# Changing a minibinder against a Xanthomonadaceae PH domain-containing protein

Our target was a PH domain-containing protein from Xanthomonadaceae, possibly just one domain of it.

Target sequence: MQHDQQAQRQAWIEALAQLRQQGAIDADDENTLIRHMDERLEAVQAELKALVPEYERRVETDGRGAADAWLGERSREMGEREGSDARRMVDSLTSVQASVT

Starting binder: MSASKIFEKLLKIAKKFKGSHLAKIVVNYFVKGWQKEVEEDLKKKLKGLILILMLAMRIYYIAKSLGPSPEDIEEIKEIKEEIKEIIEEE

Every structure and outcome here came from computational prediction, and none was confirmed by experiment.

## Trial 1: H21Y/L22Y/F30Y/I50K

With H21Y/L22Y/F30Y/I50K, predicted binding fell far below our first reference, the starting design. The tyrosines kept most of the old contacts, although Y30 lost target E82. On helix 3, I50 had packed against target L33 and V90, whereas K50 reached L19 instead. A charge among those greasy side chains was plausibly costly, but four changes shared the blame.

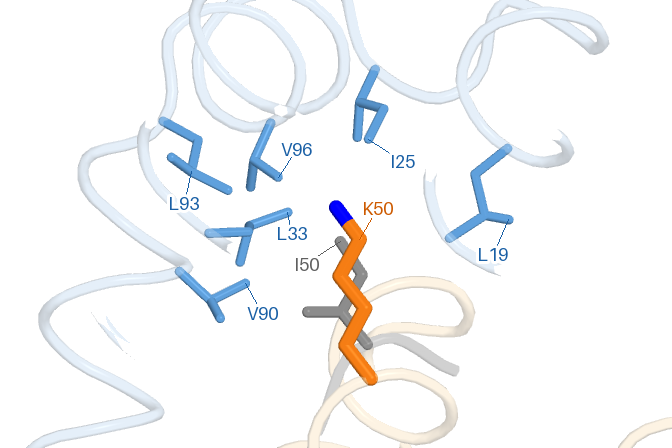
I50K near target L19, L33 and V90, with the old side chain gray, the new one orange and target residues blue. Each close-up shows one of several predicted models, with close polar atoms joined by dashes; some don't hold up in repeat predictions, and the text doesn't count them.

## Trial 2: G33E/V38T/K77N/E88L

The G33E/V38T/K77N/E88L changes severely compromised predicted affinity. No reliable pose emerged, so we can only ask what was given up. Binder K77 had formed a salt bridge with target D4, which neutral asparagine cannot do. Binder G33 had sat near target E80, where a glutamate might be both crowded and repelled.

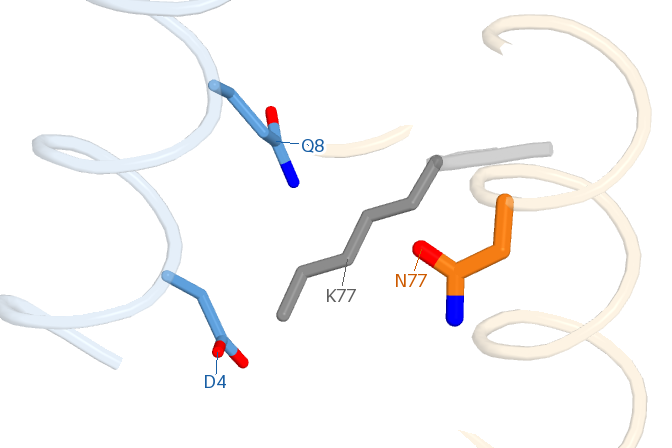
K77N with target D4 and Q8.

## Trial 3: E37P/K47Y/I50Q/M54T

Swapping in E37P/K47Y/I50Q/M54T gave a much weaker binder in the model. Binder E37 had formed a salt bridge with target R87; proline held no lasting contact and probably strained helix 2. Q50 and T54 largely let go of the target, while Y47 traded a salt bridge with target D91 for a hydrogen bond.

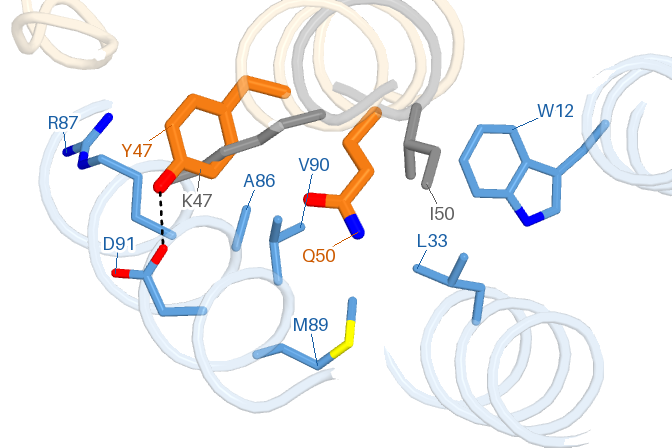
I50Q and K47Y near target L33, V90 and D91, with the old binder laid onto the new pose.

## Trial 4: L22K/K36P/M54I/Y60E

Owing to L22K/K36P/M54I/Y60E, the predicted complex weakened. Binder L22 had rested on target V52 and Y55, a hydrophobic patch that lysine abandoned. P36 lost the salt bridge to target E80, I54 only grazed its neighbors, and E60 lost the hydrogen bonds to target D4. We could not separate these losses.

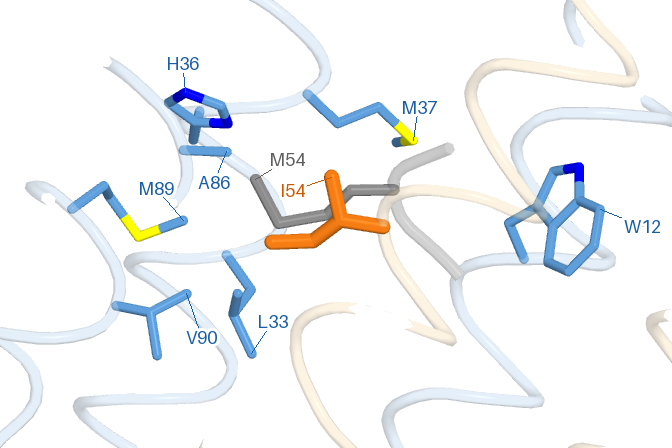
M54I near target L33, A86, M89 and V90.

## Trial 5: L53Y/R58F

L53Y/R58F was a predicted improvement on the reference. Look at the binder's R58 on helix 3: it had a salt bridge with target E82, but also sat near the like charge of target R40. Phenylalanine packed against target M37, R40, L41, V44 and E82, while Y53 kept leucine's partners, target W12 and A15.

Trading repulsion for hydrophobic packing seems the likely explanation, though neither change was tried alone. Both were carried forward as the new reference.

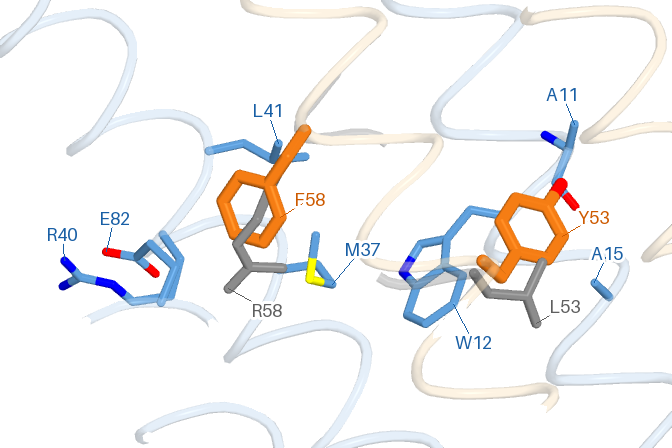
R58F and L53Y with target W12, A15, M37, R40, L41 and E82.

## Trial 6: V26A/Y29L/G33S/Y53R

The V26A/Y29L/G33S/Y53R changes lowered predicted affinity. Binder V26 had packed on target L48, L71 and S75; alanine only brushed the last. L29 kept its partners, but R53 lost target A15. S33 gained hydrogen bonds to the target backbone, which apparently could not make up for the lost packing.

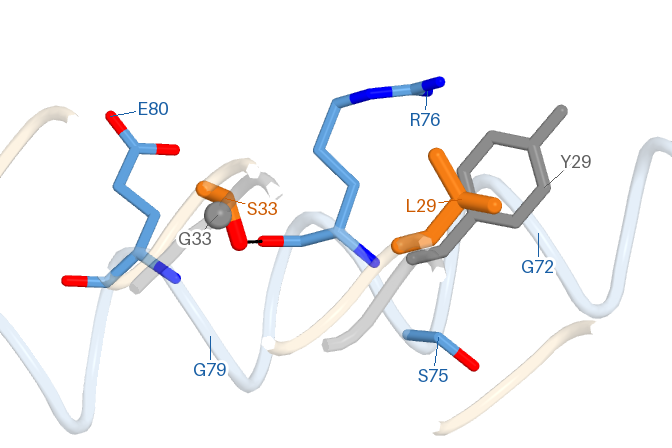
Y29L and G33S with target G72, S75, R76, G79 and E80.

## Trial 7: V26G/W34N/K36Y/E37Y

With V26G/W34N/K36Y/E37Y swapped in, the binder was predicted to be far weaker. There was no trustworthy pose to inspect. Binder V26 and W34 had supplied hydrophobic bulk, and K36 and E37 had paired with target E80 and R87. Removing all that from helix 2 probably undid its grip.

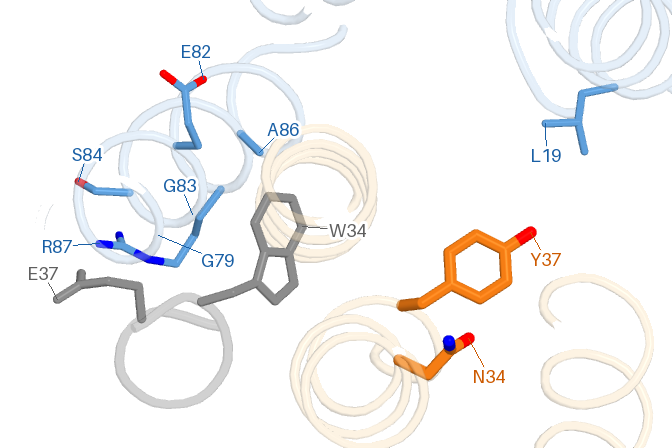
E37Y and W34N near target E82, G83, A86 and R87, with the variant laid onto the earlier design's pose.

## Trial 8: F17T/K80E

F17T/K80E left the modelled complex weaker. The binder's loop position 17 had no persistent target contact either way. On helix 4, glutamate kept lysine's hydrogen bond to target Q8 but lost its packing there. Those contacts hardly explain the result; an effect on the binder's own fold is possible.

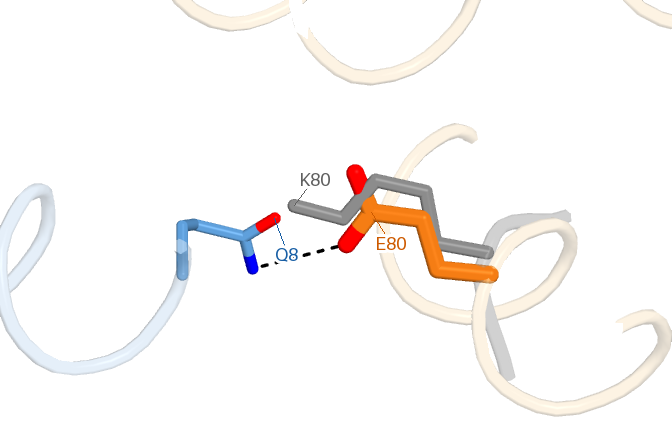
K80E with target Q8.

## Trial 9: L46S/M54L/S65H/E88S

L46S/M54L/S65H/E88S was a predicted regression from the reference. Binder L46 had packed on target L19 and A24, which serine could not sustain. L54 lost target W12 and A86 but picked up H36, and S88 scarcely reached the target. H65 gained target L48 and K49 at the expense of a hydrogen bond to Q45.

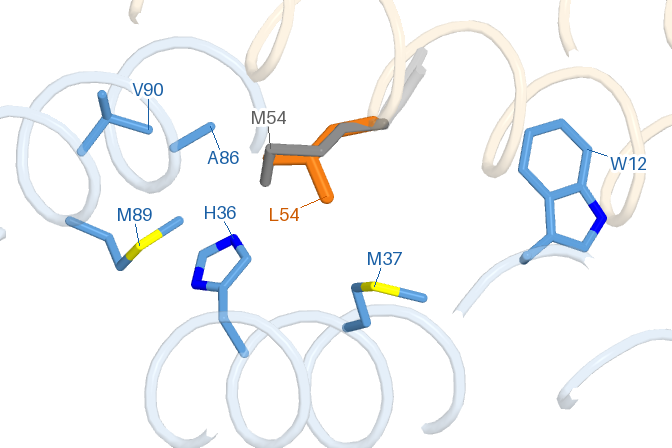
M54L with target W12, H36, M37 and A86.

## Trial 10: E37D/L66G

The E37D/L66G changes sharply reduced predicted affinity. Notice that aspartate kept the charge, yet, being one carbon shorter, lost the salt bridge to target R87 and the packing on E80, G83 and S84. So reach may matter here. But G66 also lost target L48, and glycine can destabilize a helix, so either change could be responsible.

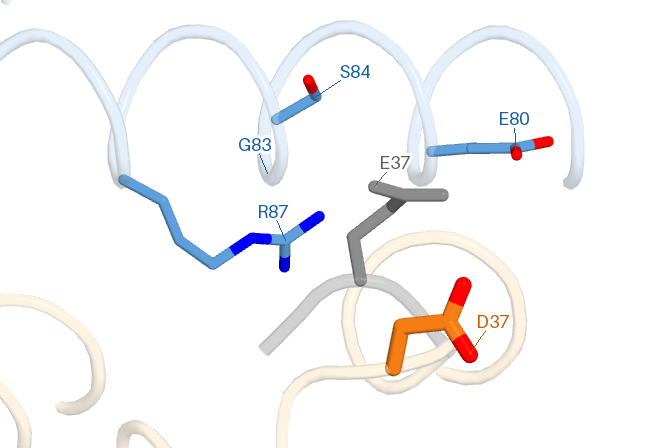
E37D with target E80, G83, S84 and R87.

## Trial 11: F30T/G33S/E37K/I87Q

Swapping in F30T/G33S/E37K/I87Q produced a weaker predicted binder. Binder F30 had covered target M78, G79 and E82, and threonine was probably too small to replace it. K37 hydrogen-bonded to target S84 but gave up the R87 salt bridge. S33 again bonded to the target backbone, while Q87 lost target Q18 and Q22 and bonded to A15.

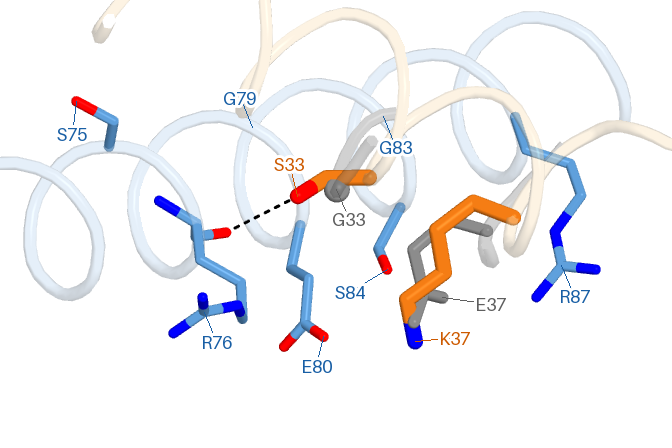
E37K and G33S with target R76, E80, S84 and R87.

## Trial 12: V26P/Y29F/M54F/Y60W

Owing to V26P/Y29F/M54F/Y60W, the complex weakened in the prediction. Binder F54 actually touched more of the target than methionine had, adding L33 and M89, and F29 kept its partners. However, W60 lost the hydrogen bond to target D4, and P26 lost target S75 and may have distorted helix 2. Broader contact did not guarantee a better design.

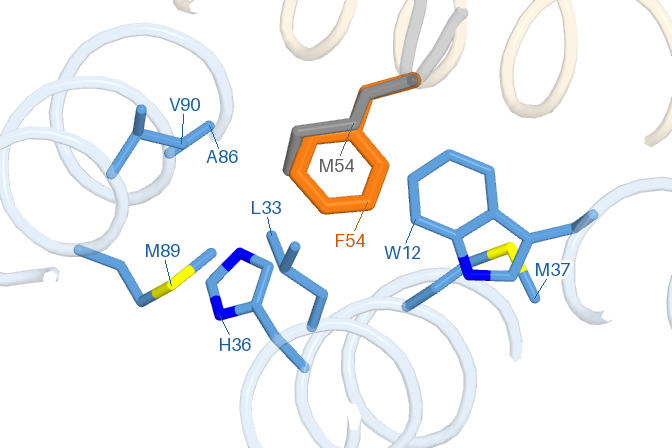
M54F with target W12, L33, H36, M37, A86 and M89.

## Trial 13: K47Y/I62T/E88A/E90L

K47Y/I62T/E88A/E90L brought essentially no predicted change from the reference, which we kept. Binder Y47 lost the salt bridge to target D91 but added packing on V96, so that bridge looked dispensable. T62 still met target L48, A88 traded target Q18 for a backbone hydrogen bond to Q22, and L90 stayed peripheral.

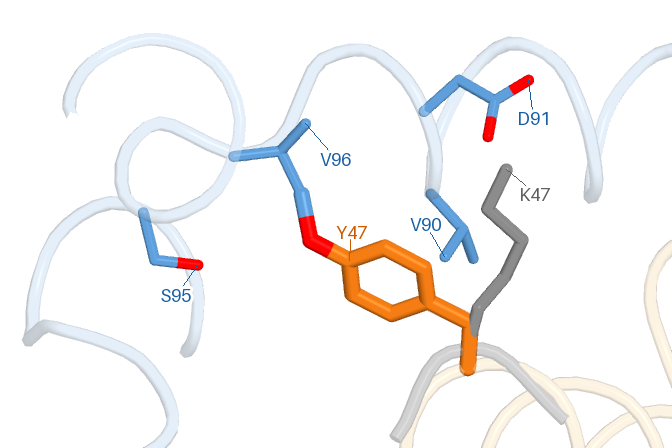
K47Y with target V90, D91 and V96.

## Trial 14: F58P/Y60W

The F58P/Y60W changes badly compromised predicted affinity. Where binder F58 had spread across the target's M37 to V44 stretch, proline only skimmed L41 and V44. W60 again lost the bond to target D4. I would suspect the proline most, since it removed the ring and could disrupt helix 3.

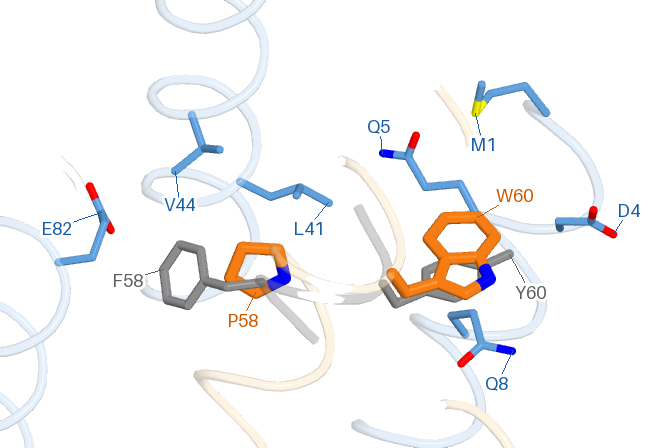
Y60W and F58P with target D4, Q5, Q8, L41 and V44.

## Trial 15: I25Y/K84R

With I25Y/K84R swapped in, predicted binding was much like that of the reference, which stayed. Binder Y25 packed on target D68 and L71, as isoleucine had. R84 kept the salt bridge with target E14 and added packing on A11. Both larger side chains apparently did the same jobs as before.

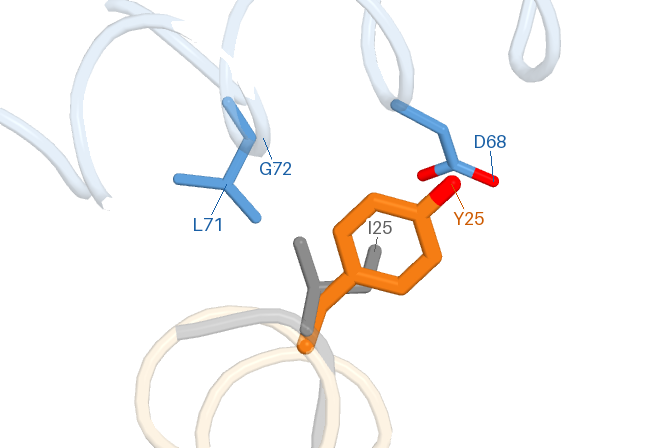
I25Y with target D68, L71 and G72.

## Trial 16: L46V/S65T/E88K/E90V

Owing to L46V/S65T/E88K/E90V, the predicted complex strengthened. Binder T65 kept serine's hydrogen bond to target Q45 and added packing on L48 and K49, plausibly through its extra methyl group. V46 retained target A24 but lost L19, while K88 and V90 had only glancing contact. The threonine offers the clearest explanation, but it was not isolated. All four changes went into the new reference.

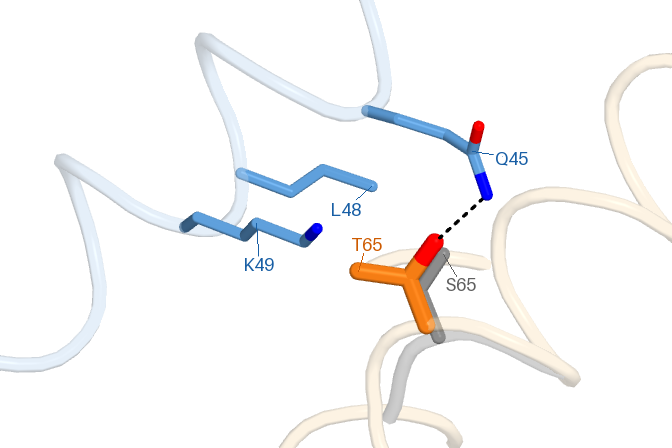
S65T with target Q45, L48 and K49.

## Trial 17: Y29N/W34F

Y29N/W34F was a step back from the reference in predicted binding. The contacts did not explain why: binder N29 kept its partners and added a hydrogen bond to target R76, and F34 kept tryptophan's partners too. Perhaps the smaller side chains covered less of the target helix around G72, G79 and G83.

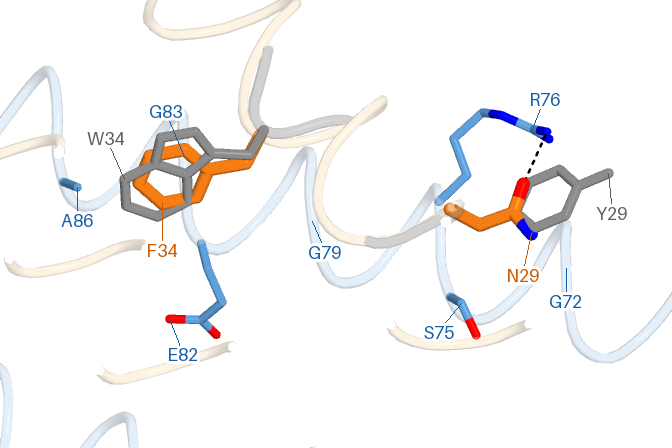
W34F and Y29N with target G72, R76, G79, G83 and A86.

## Trial 18: M54E/Y60E

The M54E/Y60E changes largely spared predicted affinity, and the reference stayed. Binder E54 held target W12 and M37 but lost H36 and A86. E60 kept only target Q8, giving up Q5 and the D4 hydrogen bond. This tolerance cautions us against blaming the earlier setbacks on losing that bond.

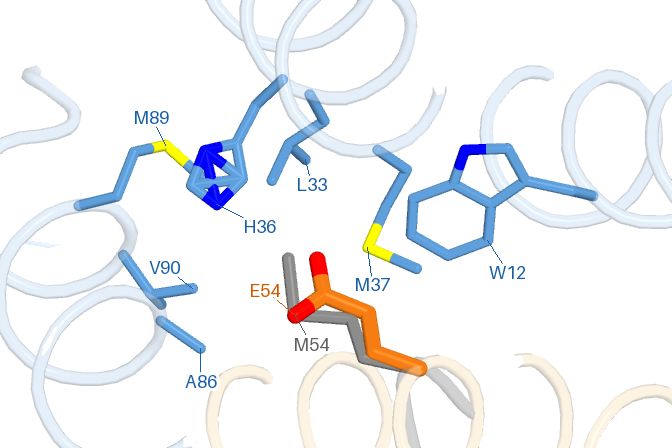
M54E with target W12, H36, M37 and A86.

## Trial 19: D41E/I87M

Swapping in D41E/I87M left predicted binding about level with the reference, and neither change was kept. Binder E41 still packed on target R87 and remained near the like charge of D91. M87 lost target Q18 but kept L19 and the backbone hydrogen bond to Q22, so the essentials seemed preserved.

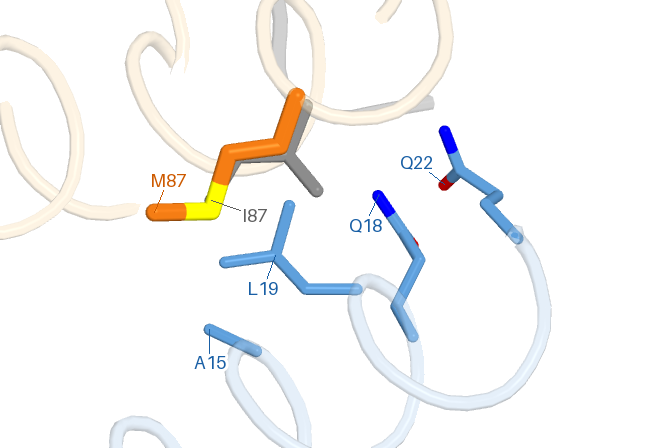
I87M with target Q18, L19 and Q22.

## What this target wants from a binder

The best design came from trial 16 and carried L46V/L53Y/R58F/S65T/E88K/E90V. It was predicted to bind far better than the start, with a confidently modelled interface.

Final binder: MSASKIFEKLLKIAKKFKGSHLAKIVVNYFVKGWQKEVEEDLKKKVKGLILIYMLAMFIYYIAKTLGPSPEDIEEIKEIKEEIKEIIKEV

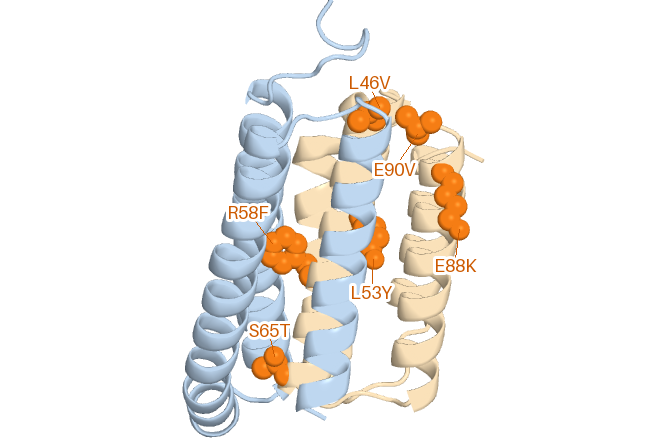
The whole final complex, with the target pale blue, the binder pale orange and side chains that differ from the start as orange spheres.

Because changes always came in groups, these preferences are inferences. On binder helix 2, the predictions favored hydrophobic L22 and V26 against target V52, Y55 and L71, and large aromatics at 29, 30 and 34 along the target's glycine-rich helix. They also favored K36 opposite target E80, and a full-length glutamate at 37 to reach target R87.

On helix 3, they favored hydrophobic I50 near target L19 and L33, Y53 on target W12, and a phenylalanine at 58 against target M37, L41 and V44. Threonine suited position 65, bonding to target Q45 while packing on L48 beside binder L66. On helix 4, K77 and K84 supplied positive partners for target D4 and E14. Binder positions 25, 47, 54, 60 and 87 tolerated at least one substitute.

The predictions argued against proline or new glycines in the contacting helices, polar residues at binder position 50, and shrinking the aromatics. They favored snug hydrophobic packing with well-matched charges alongside it.